# Designing a minibinder for a bacterial CoA-binding domain

How does a small helical protein grip a surface where charged side chains, exposed backbone and small nonpolar patches lie side by side? That is the problem posed by this site on a bacterial CoA-binding domain-containing protein, where every polar contact must compete with water.

Target sequence: MESCRLGFGEISKEDEEIVKEILKMKTIAVVGLSPKPDRPSFDVAQYMQSKGYKIVPVRPGVSEILGEKCYARLEDIPFEVDVVDIFRNAKDCPAVVESALKIKPKAIWLQEDIISPESKKMTEGTGILFIMDYCLKKAYQKYIEGTLR

Starting binder, 71 residues: QYEEEIEELKAALYEILEELEEEEGGDDPLVEDLREFLEDAPDEFPDEEERLKAYQEYYEYLEEFLRRRRQ

A model of the two together, with the target as the first chain:
Amino acid sequence: MESCRLGFGEISKEDEEIVKEILKMKTIAVVGLSPKPDRPSFDVAQYMQSKGYKIVPVRPGVSEILGEKCYARLEDIPFEVDVVDIFRNAKDCPAVVESALKIKPKAIWLQEDIISPESKKMTEGTGILFIMDYCLKKAYQKYIEGTLR
Amino acid sequence: QYEEEIEELKAALYEILEELEEEEGGDDPLVEDLREFLEDAPDEFPDEEERLKAYQEYYEYLEEFLRRRRQ
């Protein structure tokens, strides 16, 4: 099922506050970041990098993306990350979140059209902020730039 | 020296790719990522020792990831 939302989408007040808090952070590990410019993951990561965020690419088989060293796994990152931004099929998200929990980020973000109730449950009680089914780029455009409704 | 090991790992990775494509479809991010790697690896890792390590790391990544997926 392919879908391309035109806007950011409806959001609860609780989730909106979480989104705004995440946007104040700085270092984003992007799981499933493709080096191909026509992929959504590249578009979002490049946009966020252009806004001053530090992008840490995470996927196997690539040495560098967007001028940053690419790590095969989240556990390989030798420094703290604030946000783990995930571009994986919803059914694969629990495995990615399991890895993310080991490095103790401040937030975990599943991109637009990725809905994983199991992943949300895994973060309960951890203190880690959780968002799913929203585009990080569109969130920035809406809440920081004011250019998206 | 490295070529035989590379060909064995490459064959194993193509087998995984075929299984993933059949189960998930060609649009699945894991399928797309693996296909990109197999197509690009000779250019991305021109040194045979580095390429062998890349294939080995990818195979290990997928085995662990797919094992977790089936839980």

None of these binders has been made or tested; all structures and binding effects are predictions. Each mutant is built on the incumbent, the best design so far, and compared with it. All mutations are in the binder, and target residues are marked as such.

## Tyr58 to Asn, Tyr61 to Trp, Arg69 to Leu

Would these mutations be a gain or a loss for predicted binding?

Result: A loss. Asn58 keeps the tyrosine's contact with target Pro60 but not Gly61, and Leu69 merely rests against target Asp92, where arginine forms a salt bridge. These losses may outweigh Trp61's new hydrogen bond to the backbone of target Ala72. The starting design remains the incumbent.

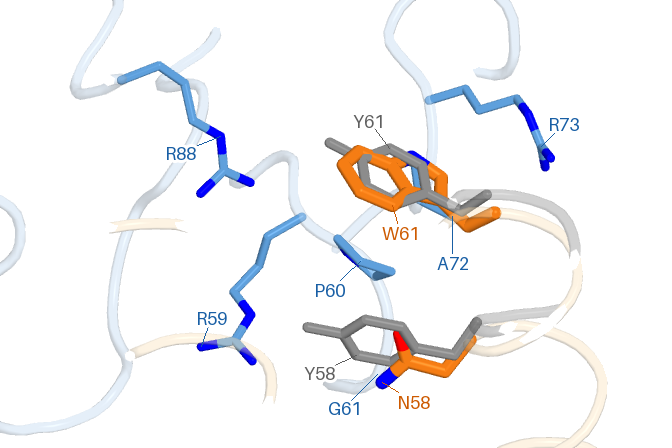
Tyr61 to Trp and Tyr58 to Asn near target Pro60, Gly61 and Ala72, with old side chains gray, new ones orange and target residues blue. In every panel, a dashed line is a polar contact in that particular model; a bond that most other predictions lack is treated as absent in the text.

## Leu30 to Phe, Glu32 to Arg, Tyr61 to Glu

Does this mutant show enhanced predicted affinity over the incumbent?

Result: No, greatly diminished. It cannot be placed reliably on the target, so its contacts are unknown. In the incumbent, Glu32 pairs with target Arg39, which an arginine would plausibly repel. The packing of Leu30 on target Arg88 and of Tyr61 on target Pro60 may also suffer.

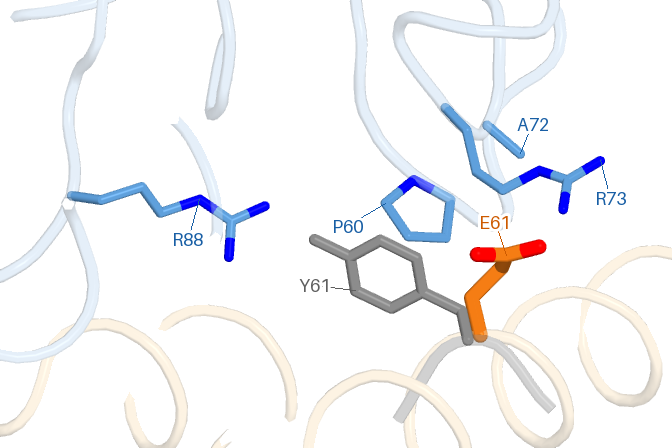
Tyr61 to Glu near target Pro60, Ala72, Arg73 and Arg88.

## Glu36 to Tyr, Glu44 to Ser, Arg68 to Asn

Do these mutations confer improved recognition in the model?

Result: No, predicted recognition worsens sharply. No dependable bound arrangement emerges. Tyrosine cannot reproduce Glu36's salt bridges to target Arg39 and Arg59, and serine may be too short for Glu44's hydrogen bonds to target Ser63, but neither explanation is isolated.

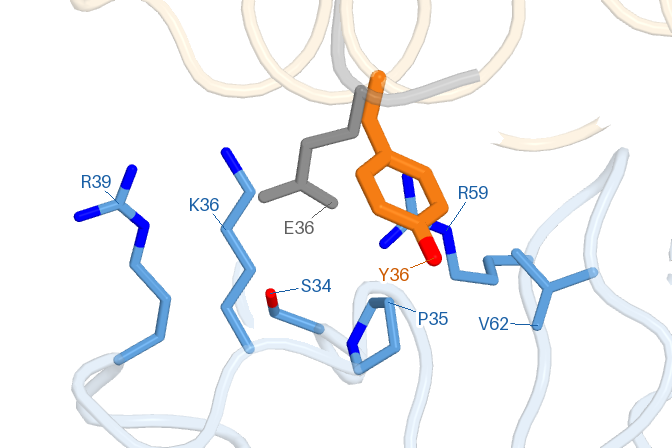
Glu36 to Tyr near target Ser34, Lys36, Arg39 and Arg59.

## Asp28 to His, Glu36 to Asp, Glu44 to Gln

Evaluate this mutant: is it predicted to be a better, worse or equivalent binder?

Result: Much worse. His28 hydrogen-bonds to target Asn89 and Asp92, while Asp36 pairs with target Lys36 and Arg39 but no longer reaches Ser34 or Arg59. Gln44 lets go of target Ser63, and binder Asp40 loses its salt bridge. Releasing that serine may be an important part of the cost.

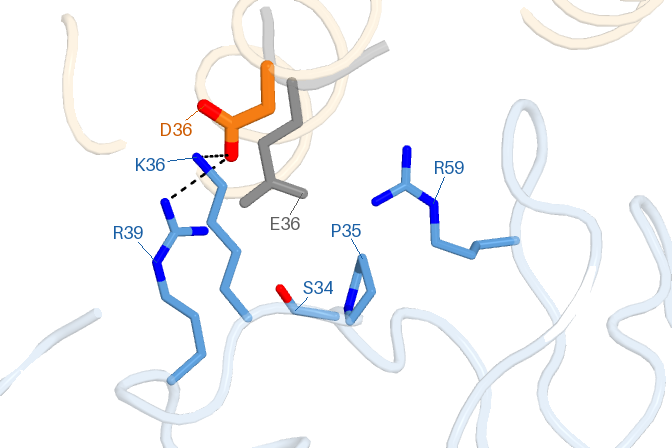
Glu36 to Asp near target Ser34, Lys36, Arg39 and Arg59.

## Asp33 to Trp, Arg69 to Tyr

Does this mutant retain less predicted affinity than the incumbent?

Result: Yes, far less. Asp33, in the second helix, bridges target Arg59 and Arg88; tryptophan lies against them without balancing their charge. Tyr69 trades a salt bridge with target Asp92 for contacts with target Ala95 and Glu98. The binder shifts and neighboring contacts break, suggesting that the added bulk fits poorly.

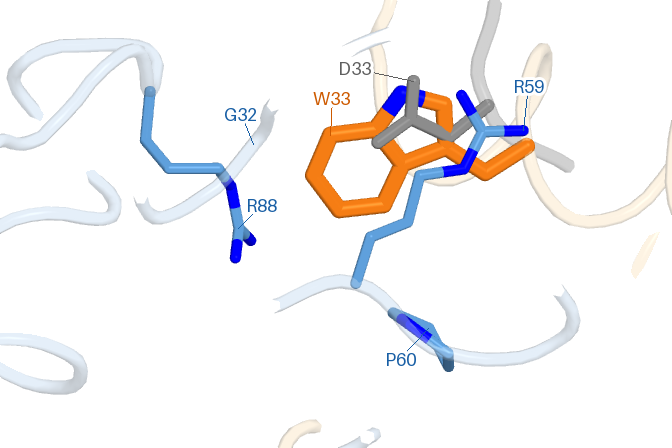
Asp33 to Trp near target Gly32, Arg59, Pro60 and Arg88.

## Asp28 to Gln, Tyr58 to Phe

Would this pair be a gain or a loss for computed binding?

Result: Neither one, so the incumbent stays. Phe58 covers target Pro60 and Gly61 as tyrosine does, suggesting that the ring matters more than its hydroxyl. Gln28 keeps the hydrogen bond to target Asn89 and removes a negative charge near target Asp92, without evident net benefit.

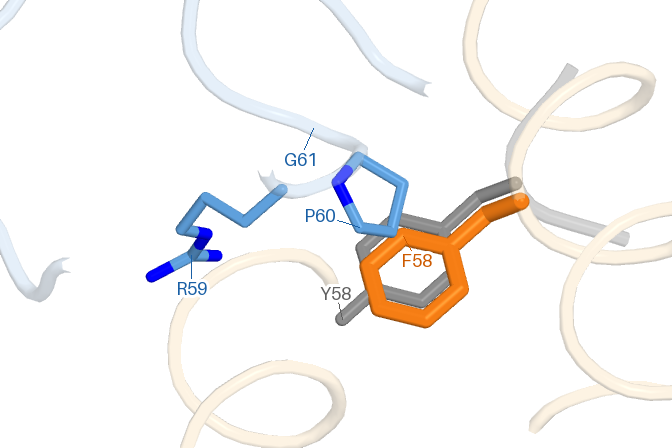
Tyr58 to Phe near target Arg59, Pro60 and Gly61.

## Glu24 to Tyr, Glu36 to Asn, Glu44 to Ile

Is this mutant's modelled affinity enhanced over the incumbent's?

Result: No, greatly diminished. Tyr24 contacts target Lys91 and Asp92 but forfeits the salt bridge to the lysine. Asn36 only grazes target Lys36, and Ile44 gives up target Ser63 for a faint contact with Gly61. Stripping these acids probably costs too much charge pairing and hydrogen bonding.

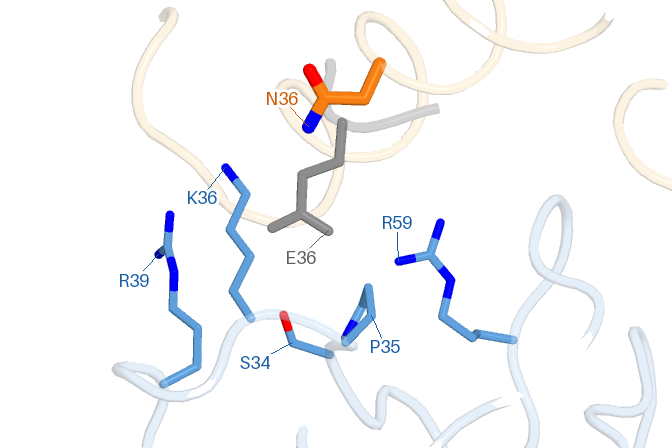
Glu36 to Asn near target Lys36, Arg39 and Arg59.

## Phe45 to Leu, Phe65 to Tyr

Does this pair improve predicted recognition of the target?

Result: No, it worsens severely. The model finds no trustworthy placement. In the incumbent, Phe45 rests on target Gly61, and Phe65 on target Asp92, Ala95 and Val96. Leucine may cover the glycine poorly, or the added hydroxyl may be costly to bury; no new contacts are available to decide.

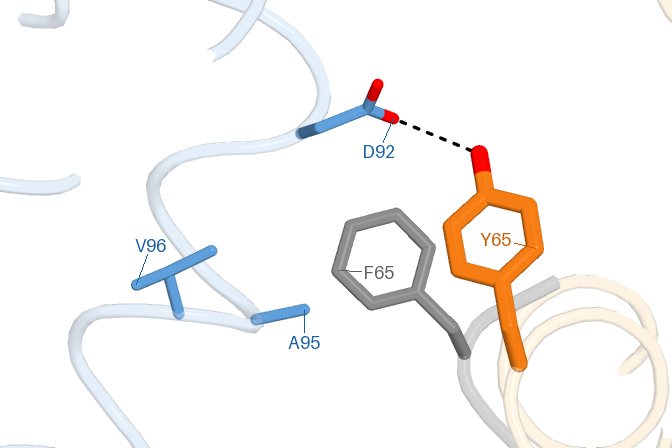
Phe65 to Tyr near target Asp92, Ala95 and Val96.

## Glu36 to Asp, Phe65 to Met

Evaluate this pair: a better, worse or equivalent binder by prediction?

Result: Better, and both mutations carry forward. Asp36 keeps a salt bridge with target Arg39, Met65 sits against target Asp92, and binder Tyr61 gains a hydrogen bond to target Arg88. Flexible methionine may let the third helix settle differently, but several contacts disappear, so the contacts do not clearly explain the gain.

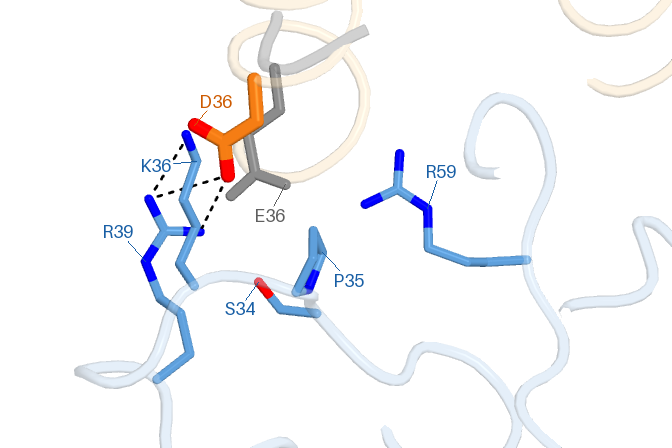
Glu36 to Asp beside target Ser34, Lys36, Arg39 and Arg59.

## Asp28 to His, Asp33 to Glu, Arg68 to Phe

Is this mutant expected to retain less affinity than the incumbent?

Result: Yes, it retains less. His28 leans on target Asn89 instead of hydrogen-bonding to it, and Glu33 keeps the salt bridge to target Arg88 but not Arg59. Phe68 replaces arginine's hydrogen bonds to target Ala95 and Ser99 with packing alone, which may suit this partly polar helix less well.

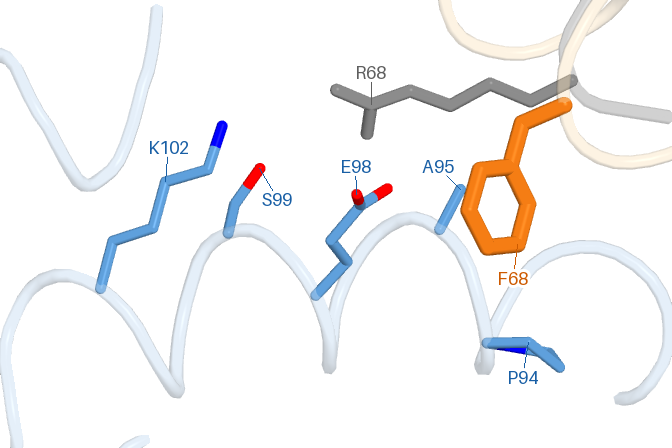
Arg68 to Phe near target Pro94, Ala95, Glu98 and Ser99.

## Asp28 to His, Asp33 to Glu, Glu64 to Tyr

Would these mutations be a gain or a loss for modelled binding?

Result: A gain, and all three join the incumbent. Glu64 has no stable partner, whereas Tyr64 lies on target Ala95 and hydrogen-bonds to its backbone and to target Ser99. His28 engages target Asn89, and Glu33 pairs with target Arg88. Because the previous mutant shares those two mutations, the difference points to adding Tyr64, keeping Arg68, or both.

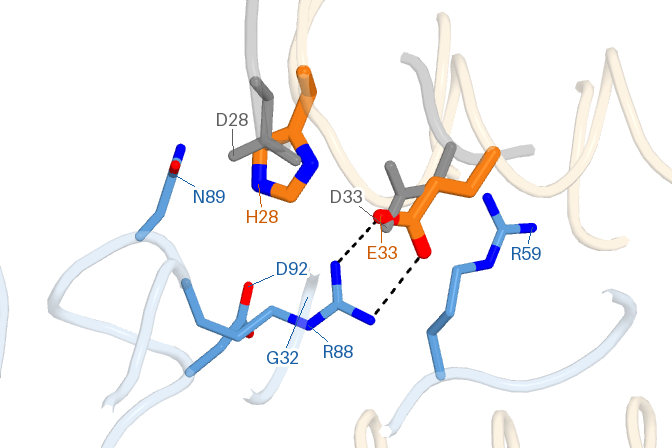
Asp33 to Glu and Asp28 to His near target Arg59, Arg88 and Asn89.

## Glu33 to Asp, Glu57 to Leu, Arg68 to Ala

Does this mutant show enhanced computed affinity over the incumbent?

Result: No, greatly diminished. Ala68 loses arginine's salt bridges to target Glu98 and Glu118 and its packing on target Pro94 and Ala95. Leu57 loses touch with target Ala72. Since Asp33 restores polar contacts with target Arg59, the other two mutations are the likelier causes.

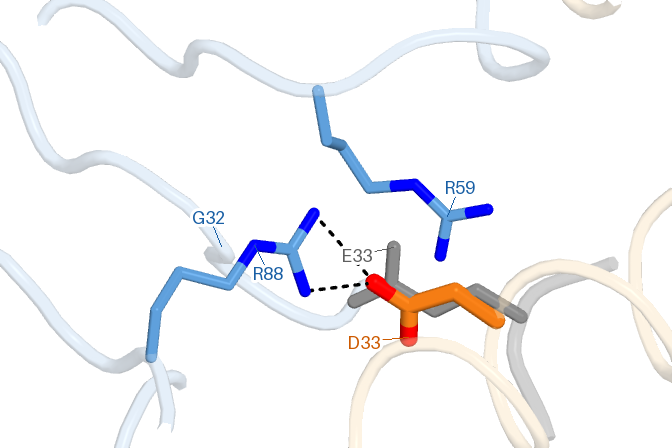
Glu33 to Asp near target Gly32, Arg59 and Arg88.

## Tyr14 to Glu, Gly26 to Pro, Pro29 to Asp

Are these mutations predicted to confer improved recognition?

Result: Yes, recognition improves, and all three are kept. Pro29 simply touches target Asn89; Asp29 hydrogen-bonds to its side chain and backbone and pairs with target Arg88, apparently outweighing repulsion from target Asp92. Positions 14 and 26 make no lasting target contact before or after, though proline might help by stiffening the binder's loop.

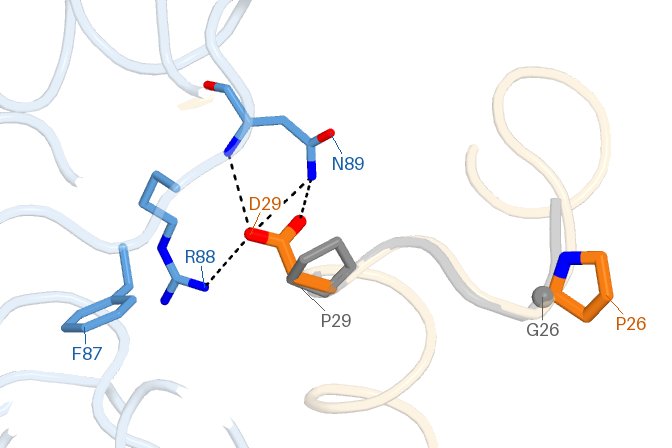
Pro29 to Asp and Gly26 to Pro, with target Phe87, Arg88 and Asn89.

## Asp29 to His, Glu33 to Trp, Arg69 to Ser

Evaluate this mutant: better, worse or equivalent in predicted binding?

Result: Much worse. His29 and Trp33 still touch target Arg88, and Trp33 also covers target Arg59, but the salt bridges to these arginines vanish. Ser69 no longer reaches target Asp92. Packing seems a poor substitute for complementary charge here.

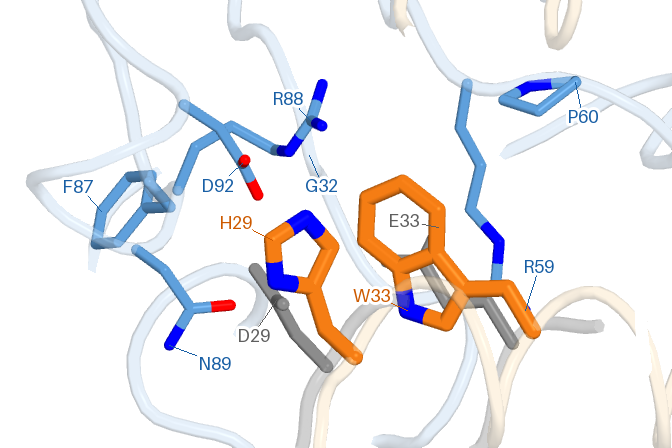
Asp29 to His and Glu33 to Trp near target Arg59, Arg88 and Asn89.

## Leu30 to His, Glu33 to Ser, Arg69 to Tyr

Does this mutant retain less modelled affinity than the incumbent?

Result: Yes, far less. Ser33 hydrogen-bonds to target Arg59 but offers no charge, and Tyr69 contacts target Lys91 without arginine's salt bridge to target Asp92. His30 engages that aspartate rather than target Arg88, while binder Asp29 loses its hydrogen bonds to target Asn89. Lost charge pairing is again a plausible cause.

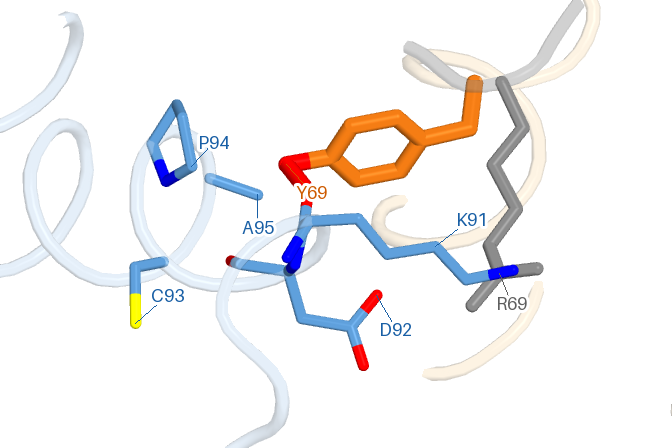
Arg69 to Tyr near target Lys91, Asp92 and Ala95.

## Glu32 to Asp, Phe37 to Tyr

Would this pair be a gain or a loss for expected binding?

Result: A loss. Glu32 spans target Lys36 and Arg39, whereas the shorter aspartate reaches only the arginine. Tyr37 stays on target Gly61, but binder Phe45 loses contact with that glycine. Reduced reach or disturbed aromatic packing could be responsible.

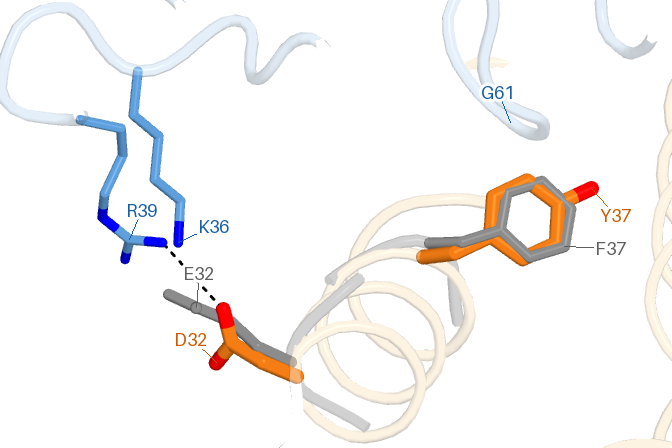
Glu32 to Asp and Phe37 to Tyr near target Lys36, Arg39 and Gly61.

## Glu24 to Gln, Met65 to Gln

Does this mutant show enhanced predicted affinity?

Result: No, diminished. Neutral Gln24 loses the salt bridge to target Lys91. Gln65 exchanges methionine's nonpolar contact with target Val96 for a hydrogen bond to the backbone of target Asp92, and binder Tyr64 comes off target Ala95. Either mutation could account for the decline.

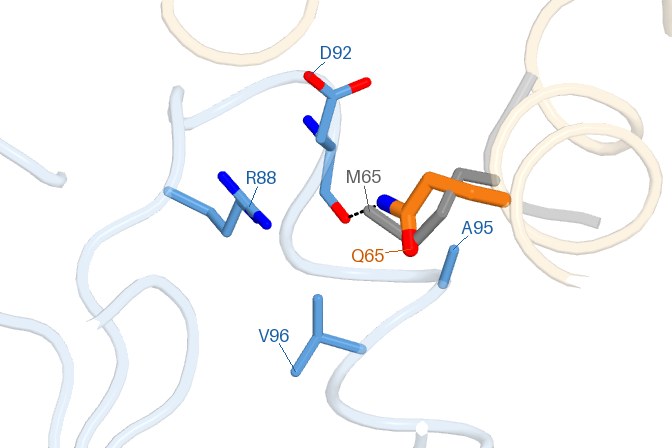
Met65 to Gln near target Asp92, Ala95 and Val96.

## The final design and what the predictions favor

The best design overall: QYEEEIEELKAALEEILEELEEEEGPDHDLVEELRDFLEDAPDEFPDEEERLKAYQEYYEYLEYMLRRRRQ

It carries Tyr14 to Glu, Gly26 to Pro, Asp28 to His, Pro29 to Asp, Asp33 to Glu, Glu36 to Asp, Glu64 to Tyr and Phe65 to Met. It is predicted to bind far better than the start, with a confidently modelled interface.

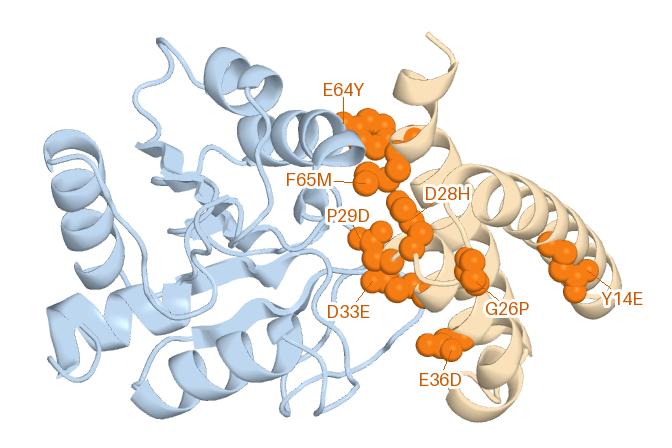
The final complex, with the target pale blue, the binder pale orange and side chains that differ from the start as orange spheres.

Because the mutations come in groups, preferences at single positions are inferences. The predictions favor an acidic second helix: Asp29 and an acid at 33 facing target Arg88, Asn89 and Arg59, with Glu32 and an acid at 36 facing target Lys36 and Arg39. They also favor keeping Glu24 for target Lys91 and Glu44 for target Ser63.

Aromatic rings at binder positions 37, 45, 58 and 61 cover target Pro60 and Gly61. Around the target helix bearing Ala95, the favored binder offers Tyr64 for packing and hydrogen bonds, nonpolar Met65 for target Val96, Arg68 for target Glu98 and Glu118, and Arg69 for target Asp92.

The predictions disfavor neutralizing or reversing paired charges, trading them for bulky rings, and making position 65 more polar.